Scientist: The target is a bacterial YdhG-like domain-containing protein: MSGLKTRPTDQKVSQFIDAVEPDQKRQDCWTMVEMMREITGSEPVMWGSSIVGFGTYTYVNTTKKPADWPITGFSPRKANLTLYVMPGFSQYDALMEKLGKHSTGVSCLYVKKLADIDLGILKELIRRSVEQMRATYPTR

The starting binder is: GLERELERLLRELARFSREIARFFARAFRSPRSLEILYDAFKHGAARLQAEAGDEMDAEDRRLLNAAHEVISRMVREARRRSGGRLYSR

Folding the sequences together gives this model.
Amino acid sequence: MSGLKTRPTDQKVSQFIDAVEPDQKRQDCWTMVEMMREITGSEPVMWGSSIVGFGTYTYVNTTKKPADWPITGFSPRKANLTLYVMPGFSQYDALMEKLGKHSTGVSCLYVKKLADIDLGILKELIRRSVEQMRATYPTR
Amino acid sequence: GLERELERLLRELARFSREIARFFARAFRSPRSLEILYDAFKHGAARLQAEAGDEMDAEDRRLLNAAHEVISRMVREARRRSGGRLYSR
Repeated sequence: MSGLKTRPTDQKVSQFIDAVEPDQKRQDCWTMVEMMREITGSEPVMWGSSIVGFGTYTYVNTTKKPADWPITGFSPRKANLTLYVMPGFSQYDALMEKLGKHSTGVSCLYVKKLADIDLGILKELIRRSVEQMRATYPTR
Repeated sequence: GLERELERLLRELARFSREIARFFARAFRSPRSLEILYDAFKHGAARLQAEAGDEMDAEDRRLLNAAHEVISRMVREARRRSGGRLYSR
């Protein structure tokens, strides 16, 4: 990896979300803020230009230097709403089968809109992922 | 085998992320366990996907997912042979 590009910023999360279009995506962003705040006990913080993150964990990169990343979070993208589930999905097959319409990257869960998925299942997925991150890494 | 498959993926990954390719190359030469490699890959992939955002097209996303699957299989197989969590209690 090159140096870290994505860090916490002082940009107000409410101003970022208020600019999100269309209205349905903006409302989904506020739903995710409430869900992730409840799960983590952390207030949302902007990371870089477009990531709304909750909590922080620290890992040691290959140059033996500490690096920080959000424990969980989301980013409203043009094509989707991206949700960051940092352990990945291999331990959550039963939940993923029940979740609804989605796709995945390595630690990214992609949905078009929250109406396409079961929010109860999503909340449990995120709860388990945050628990796992807190058990695995230094967090704050 | 998995070694040849991994070499091919490393060449493809260098196309769009030199840092991820370096992680894999260093990990193979240096680390004592595949679990360290997998952890390093997950963090690098998460950052790459986050920083690339909408710039990452479907083909690049599929490549990254394929690399993850190969390494995940290597880790699962190594855990199975060494007793993993079930045998380490």

Every structure and binding outcome here is a computed prediction, plausible but not measured.

The first mutation is A46R, in binder helix 3, where Ala46 grazes the target's Trp69, Met86 and Ser107. How does this mutant stack up against its parent, the starting design?

Colleague: Behind it in predicted binding, with no reliable placement on the target. A long, charged arginine probably fits poorly against this largely nonpolar patch. The parent stays.

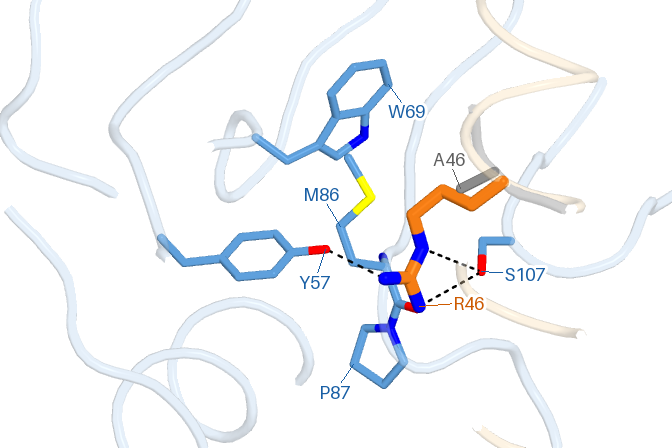
A46R with target Trp69, Met86 and Ser107, showing the old side chain in gray, the new in orange and target residues in blue. Throughout, dashed lines are the polar contacts of just the one model drawn; a bond that most other predictions lack is treated as absent in the text.

Scientist: Take K42M, A45T and R47Y in helix 3, with D54M in the following loop. Binder Lys42 skims target Met86, Pro87 and Val106, while Ala45 meets target Val106, Arg47 target Leu4 and Trp69, and Asp54 target Arg77. Is this an upgrade?

Colleague: No, a large predicted downgrade. The mutant has no dependable binding position, so the contacts can't tell us which mutation is responsible.

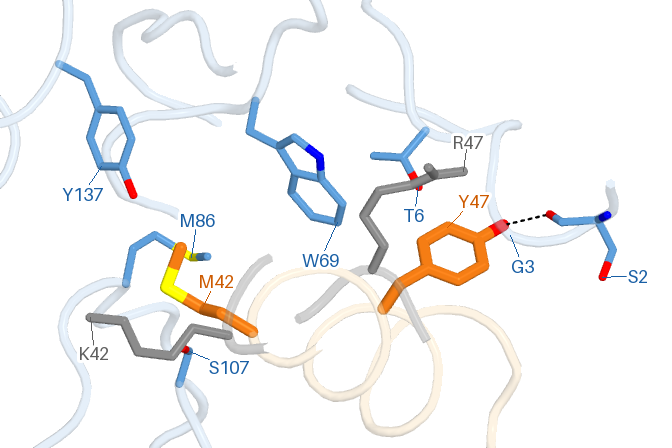
R47Y and K42M with target Thr6, Trp69, Met86 and Tyr137.

Scientist: L37E replaces a helix 3 leucine that has no lasting target contact. What outcome would you anticipate?

Colleague: An improvement in predicted binding, making this the new parent. Binder Glu37 forms a salt bridge with target Lys64, and binder Asp39 and Ala40 settle against target Tyr137 and Asn61, respectively. Pairing opposite charges probably helps seat the helix.

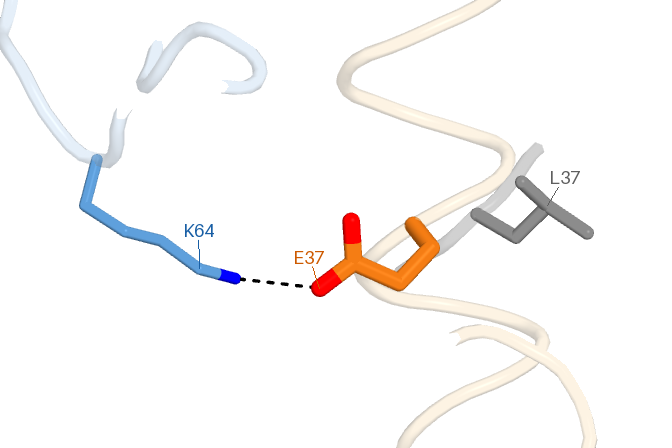
L37E with target Lys64.

Scientist: Binder Leu6, in helix 1, makes no regular contact with the target. How's binding affected by L6A?

Colleague: Negatively, in the prediction, so Leu6 stays. Ala6 is also off the interface, and a new contact between binder Phe23 and target Thr62 doesn't explain the decline. Perhaps the leucine supports the binder's own fold.

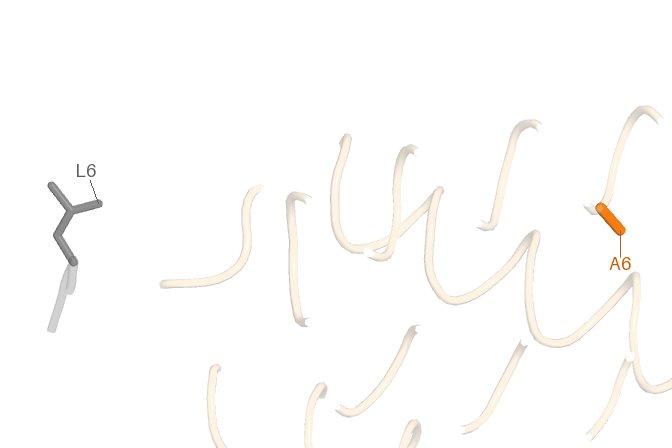
L6A, with the old binder laid onto the new pose and no target residue near enough to draw.

Scientist: E37P replaces the helix 3 glutamate paired with target Lys64. Briefly, what does it do to binding?

Colleague: It's predicted to impair it. Binder Pro37 loses the salt bridge and finds no substitute. Proline may also disturb the helix, but with leucine trailing glutamate too, the charge probably matters. Glu37 stays.

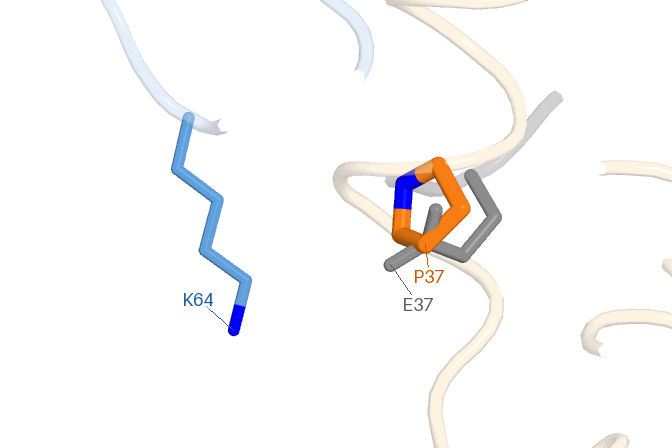
E37P with target Lys64.

Scientist: Q49S shortens a helix 3 glutamine that rests against target Gly105 and hydrogen-bonds to the backbone of target Val106. Does the mutant hold on as well as before?

Colleague: Yes, about as well, by prediction. Binder Ser49 only brushes target Cys108 and Tyr110, which suggests the glutamine's hydrogen bond is dispensable. Without a clear gain, the parent keeps Gln49.

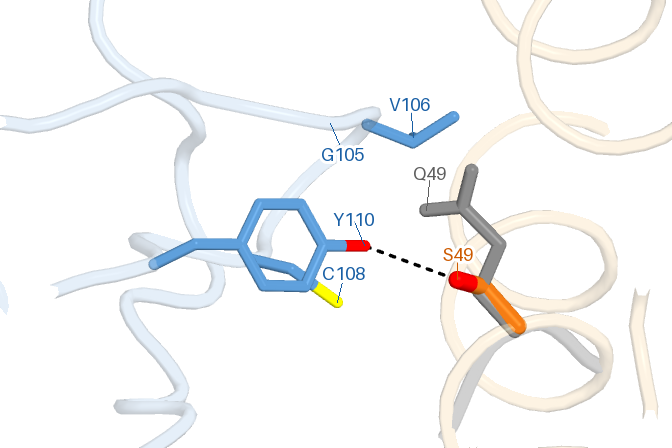
Q49S with target Gly105, Val106, Cys108 and Tyr110.

Scientist: Binder Glu51, in helix 3, lies against target Thr6 and hydrogen-bonds to its side chain and backbone. How does E51Y stack up against the parent?

Colleague: Far behind it in predicted binding. Binder Tyr51 leans on target Ile51 and Trp69 instead. Binder Arg47 also loses its bond to the target's Thr6 backbone, and binder Ala46 leaves target Val106. Aromatic packing apparently can't replace the polar anchoring, so Glu51 stays.

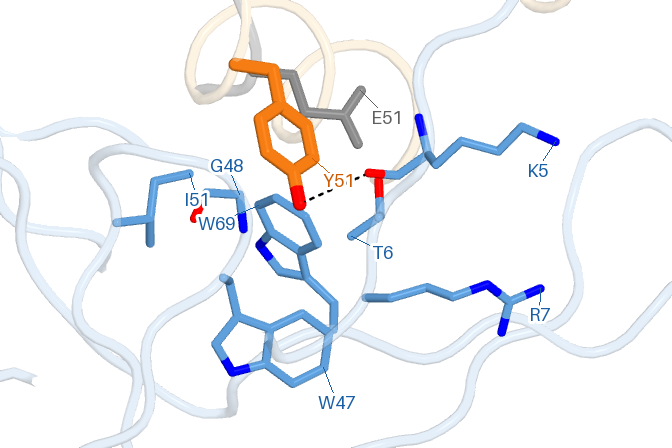
E51Y with target Thr6, Ile51 and Trp69.

Scientist: Binder His43, in helix 3, nestles among target Tyr57, Tyr59 and Tyr137, hydrogen-bonding to Tyr57 and Tyr137. Is H43W an upgrade?

Colleague: No, a large computed downgrade. The tryptophan still touches those tyrosines and reaches target Met86 and Met133, but the hydrogen bonds vanish. Binder Asp39 and Ala46 also lose their packing against target Tyr137 and Val106, respectively. The site seems to suit a compact, polar ring, and His43 stays.

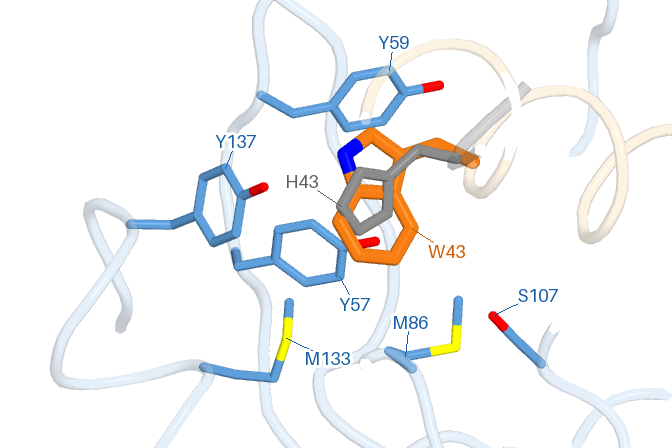
H43W with target Tyr57, Tyr59, Met86, Met133 and Tyr137.

Scientist: Consider R11K, R22I, A40M and H68L, in helices 1 through 4 respectively. Binder Arg11 has no stable target partner, Arg22 hydrogen-bonds to target Thr62, Ala40 sits against target Asn61 and Thr62, and His68 meets target Val106. What would you anticipate?

Colleague: A steep decline in predicted binding, so none is kept. Binder Lys11 remains uninvolved and Leu68 keeps the histidine's partner, but Ile22 loses contact and Met40 shifts to target Val60. A disturbed fit along the target's Thr62 loop may be the cause, though no mutation is isolated.

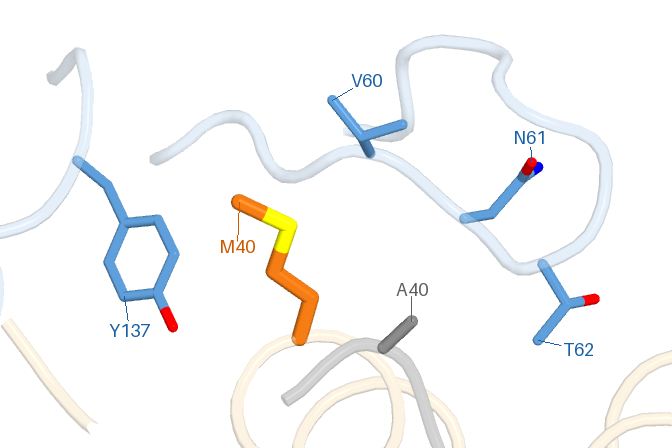
A40M with target Val60, Asn61 and Thr62.

Scientist: Now E19T in helix 2, with A46Y, R47I and E51I in helix 3. Binder Glu19 touches target Thr62, and Ala46 target Val106. Binder Arg47 lies against target Trp69 and bonds to the backbones of target Thr6 and Asp68, while Glu51 also holds target Thr6. How's binding affected?

Colleague: Very negatively, as modelled, and the parent stands. No trustworthy arrangement of the complex emerges. Crowding at binder position 46 and lost hydrogen bonds are plausible causes, but they can't be separated.

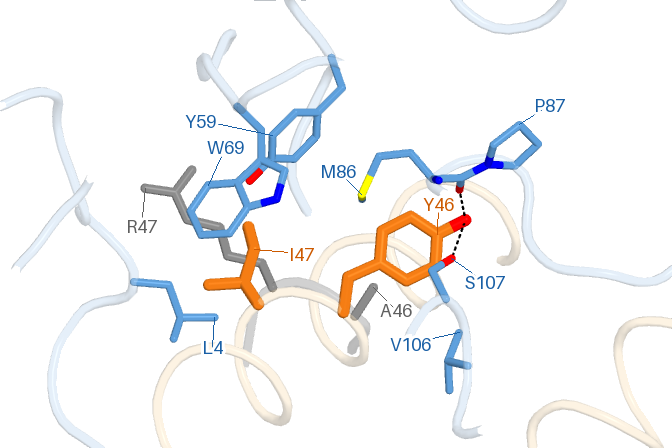
R47I and A46Y with target Tyr59, Trp69, Met86 and Val106.

Scientist: R22Q changes the helix 2 arginine bonded to target Thr62. With it come H43K, R47T and E51Y in helix 3, where the histidine meets the target's tyrosine cluster, the arginine its Thr6, Asp68 and Trp69, and the glutamate its Thr6. Briefly, the effect on binding?

Colleague: They're predicted to impair it badly, leaving the binder's position uncertain. E51Y is already very costly alone, so this says little about the others. None carries forward.

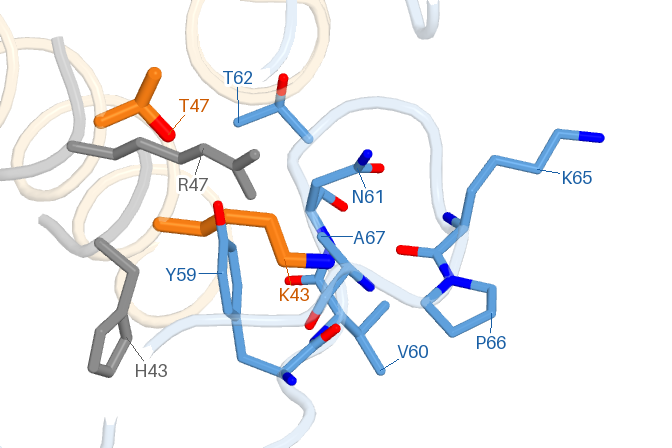
H43K and R47T, with the mutant laid onto the parent's pose, beside target Tyr59, Val60, Asn61 and Thr62.

Scientist: E12R reverses a charge in helix 1, where Glu12 has no persistent target contact. Does the mutant still hold on as well?

Colleague: Yes, and it's predicted to hold even better, so it becomes the parent. Binder Arg12 doesn't engage the target either, so the contacts offer no explanation. An effect on the binder's charge balance or helix stability is possible.

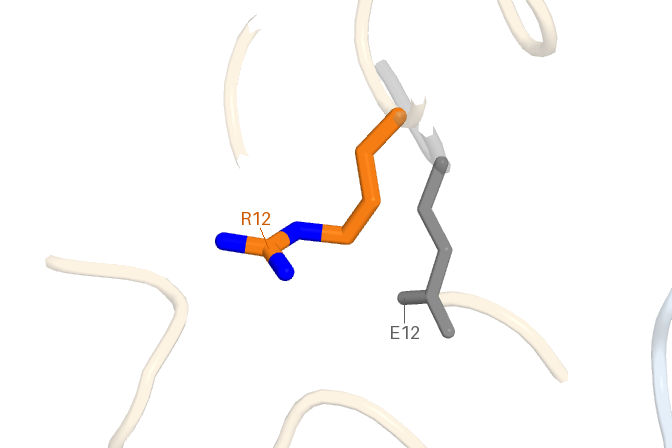
E12R, with the old binder laid onto the new pose and no target residue near enough to draw.

Scientist: Take E19R in helix 2, with I36L, F41I and Q49R in helix 3. Binder Glu19 hydrogen-bonds to target Thr62, Ile36 skims target Lys64, and Phe41 skims target Thr62. Binder Gln49 lies along target Gly105 and Val106, bonding to the latter's backbone. How does this mutant stack up?

Colleague: Far behind the parent in computed binding, so it's dropped. Binder Arg49 reaches target Cys108 and bonds to target Tyr110, Leu36 loses contact, and Ile41 still skims target Thr62. Binder Arg19 moves to target Gly3, and binder Arg22 and Arg26 lose their bonds to target Thr62, although binder Phe23 now touches it. Losing that polar network may outweigh the gains.

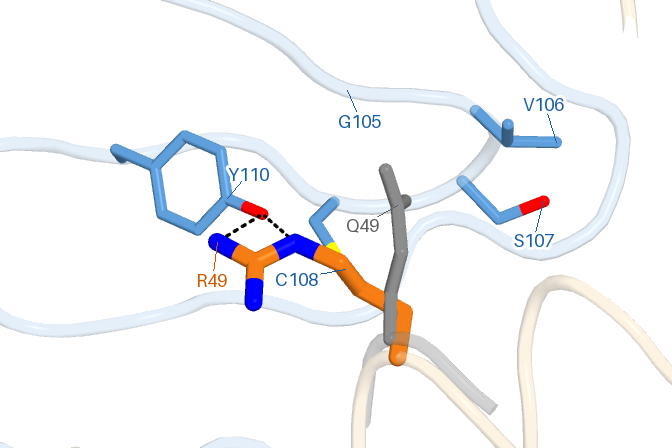
Q49R with target Gly105, Val106, Cys108 and Tyr110.

Scientist: Suppose S33A and G44A in helix 3 join D60L and V70T in helix 4. Of the old residues, only Gly44 reaches the target, faintly, at its Tyr59. What would you anticipate?

Colleague: A predicted improvement, and all four enter the parent. None of the new residues keeps a target contact. Elsewhere, binder Glu19 and Asp54 gain bonds to the backbones of target Thr62 and Ala79, respectively. Binder Arg22 trades its bond to target Thr62 for contact with target Thr63, and binder His43 loses its bond to target Tyr137. Alanine favors helices, so a steadier helix 3 is plausible, but no single mutation can take the credit.

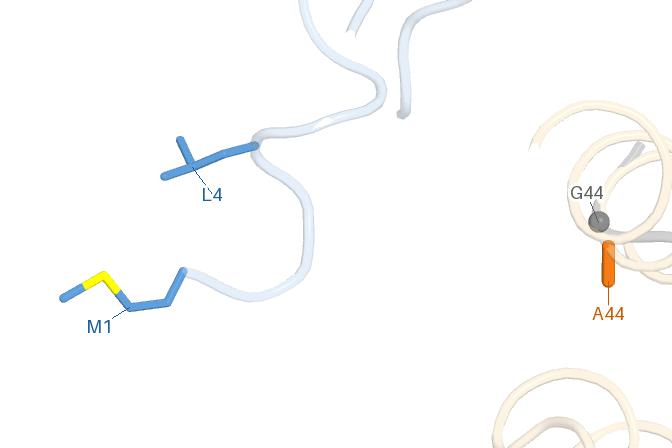
G44A with target Met1 and Leu4.

Scientist: Now R26I in helix 2, with D39K, A46I and Q49V in helix 3. Binder Arg26 bonds to the target's Thr62 backbone, close to its similarly charged Lys64. Binder Asp39 bonds to target Tyr137, Ala46 touches target Val106, and Gln49 meets target Gly105 and Val106. How's binding affected?

Colleague: Negatively, by prediction, so the parent stays. Binder Ile46 spreads across target Trp69, Met86, Val106 and Ser107, and binder Lys42 gains a bond to the target's Met86 backbone. But binder Ile26 disengages, Lys39 and Val49 make only glancing contacts, and Glu19 leaves target Thr62. The added packing seems not to repay the lost hydrogen bonds.

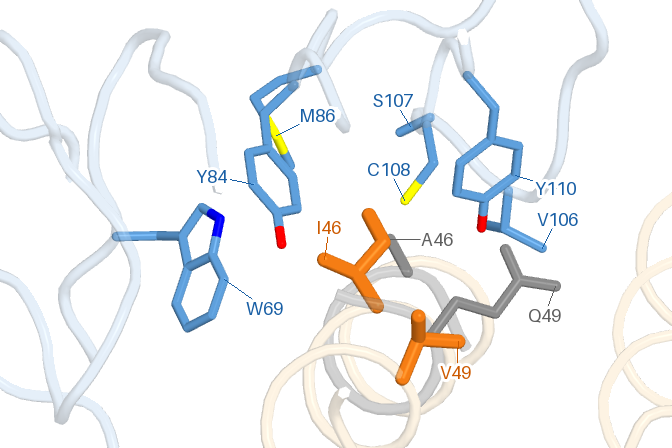
A46I and Q49V with target Trp69, Met86, Val106, Cys108 and Tyr110.

Scientist: Consider R47I and Q49V in helix 3, D54A in the loop and L64F in helix 4. Binder Arg47 bonds to target Tyr59 and the Asp68 backbone while resting on target Trp69. Binder Gln49 bonds to the target's Val106 backbone, Asp54 to its Lys78 and Ala79 backbones, and Leu64 grazes its Val106. Briefly, the effect on binding?

Colleague: They're expected to impair it severely, and none is kept. Binder Ile47 retains target Trp69, Ala54 touches target Lys78, Phe64 presses against target Val106, and Val49 brushes target Arg77, Cys108 and Tyr110. All the hydrogen bonds you name disappear, as do those from binder Glu19 to target Thr62. Their combined loss probably explains the drop.

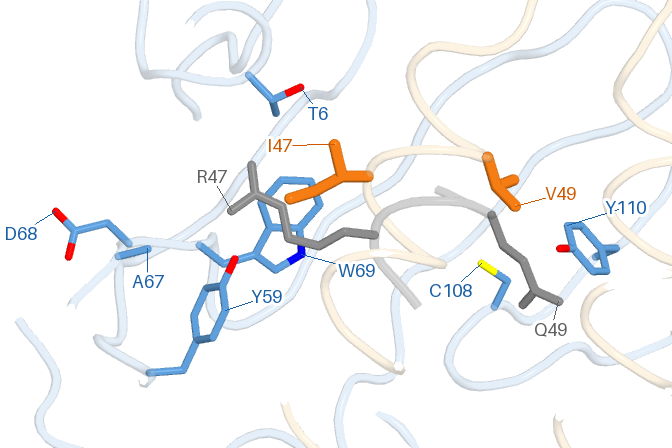
R47I and Q49V with target Tyr59, Asp68, Trp69, Cys108 and Tyr110.

Scientist: Take R26Y in helix 2, A50L and E51I in helix 3, and R61Q in helix 4. Binder Arg26 bonds to the target's Thr62 backbone. Binder Ala50 tucks against target Trp69 and Tyr84, its backbone bonding to target Arg77 and Tyr84. Binder Glu51 bonds to target Thr6, and Arg61 leans on target Tyr110. Is this an upgrade?

Colleague: No, a large predicted downgrade, so the parent stands. Binder Gln61 gains a bond to target Tyr110, but Tyr26 only skims target Thr62, Ile51 loses contact, and Leu50 leaves the alanine's partners for the target's own Ile51. Leucine may be too bulky for the original site, though losing binder Glu51 could also account for much of the decline.

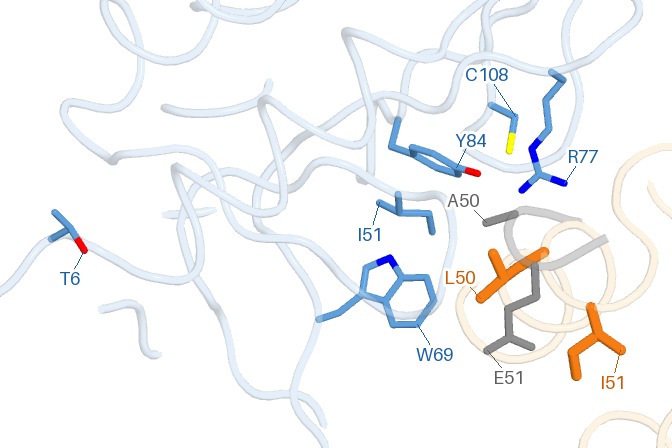
A50L and E51I with target Thr6, Ile51, Trp69, Arg77 and Tyr84.

Scientist: R26S alone replaces the helix 2 arginine that bonds to the target's Thr62 backbone beside its positive Lys64. Does the mutant hold on as well as before?

Colleague: No, it's predicted to hold less well, and Arg26 stays. Binder Ser26 falls out of contact, Glu19 loses its bond to the target's Thr62 backbone, and Arg22 no longer rests against that threonine. Arginine's reach seems worth any repulsion from the nearby lysine.

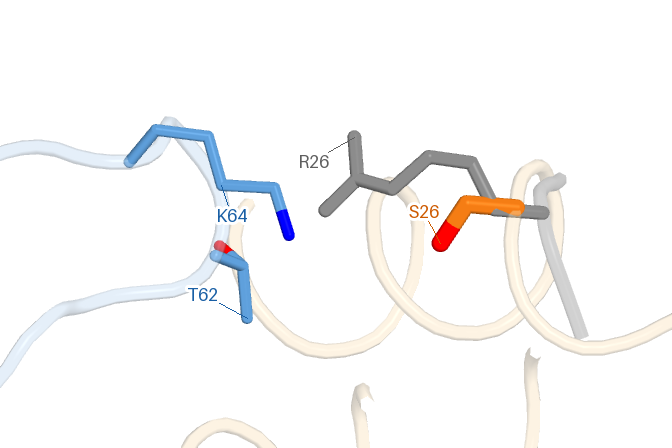
R26S with target Thr62 and Lys64.

Scientist: Which design comes out best overall?

Colleague: The one carrying E12R, S33A, L37E, G44A, D60L and V70T. Its predicted binding is far better than the starting design's, and its interface is modelled with confidence. Its sequence is: GLERELERLLRRLARFSREIARFFARAFRSPRALEIEYDAFKHAAARLQAEAGDEMDAELRRLLNAAHETISRMVREARRRSGGRLYSR

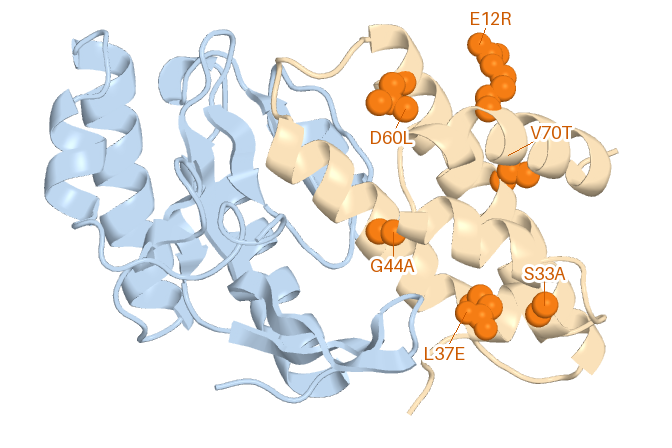
The whole final complex, with the target in pale blue, the binder in pale orange and side chains that differ from the start as orange spheres.

Scientist: So what does this target want from a binder?

Colleague: The predictions favor a helix 3 that combines polar anchors with small side chains. The clearest cases are binder Glu37, an acid facing target Lys64; His43, a compact hydrogen-bonding ring among the target's tyrosines; and Glu51, an acceptor for target Thr6. They also favor alanine at binder position 46, beside target Val106, and at position 50, against target Trp69 and Tyr84. Binder Asp39, Arg47 and Asp54 add hydrogen bonds, though the evidence for them, as for Ala50, comes from combined mutations.

In helix 2, they favor the long, polar Glu19, Arg22 and Arg26 around target Thr62. In helix 4, Arg61, Asn65 and His68 cover target Tyr110, Thr104 and Val106, respectively, but their preferences remain unsettled. Binder position 49 tolerates serine, and positions off the interface matter too, with Leu6 and Arg12 preferred.

The predictions argue against proline at binder position 37, arginine at 46 and large aromatics at 43 or 51, and more broadly against giving up a hydrogen-bond network for extra nonpolar contact.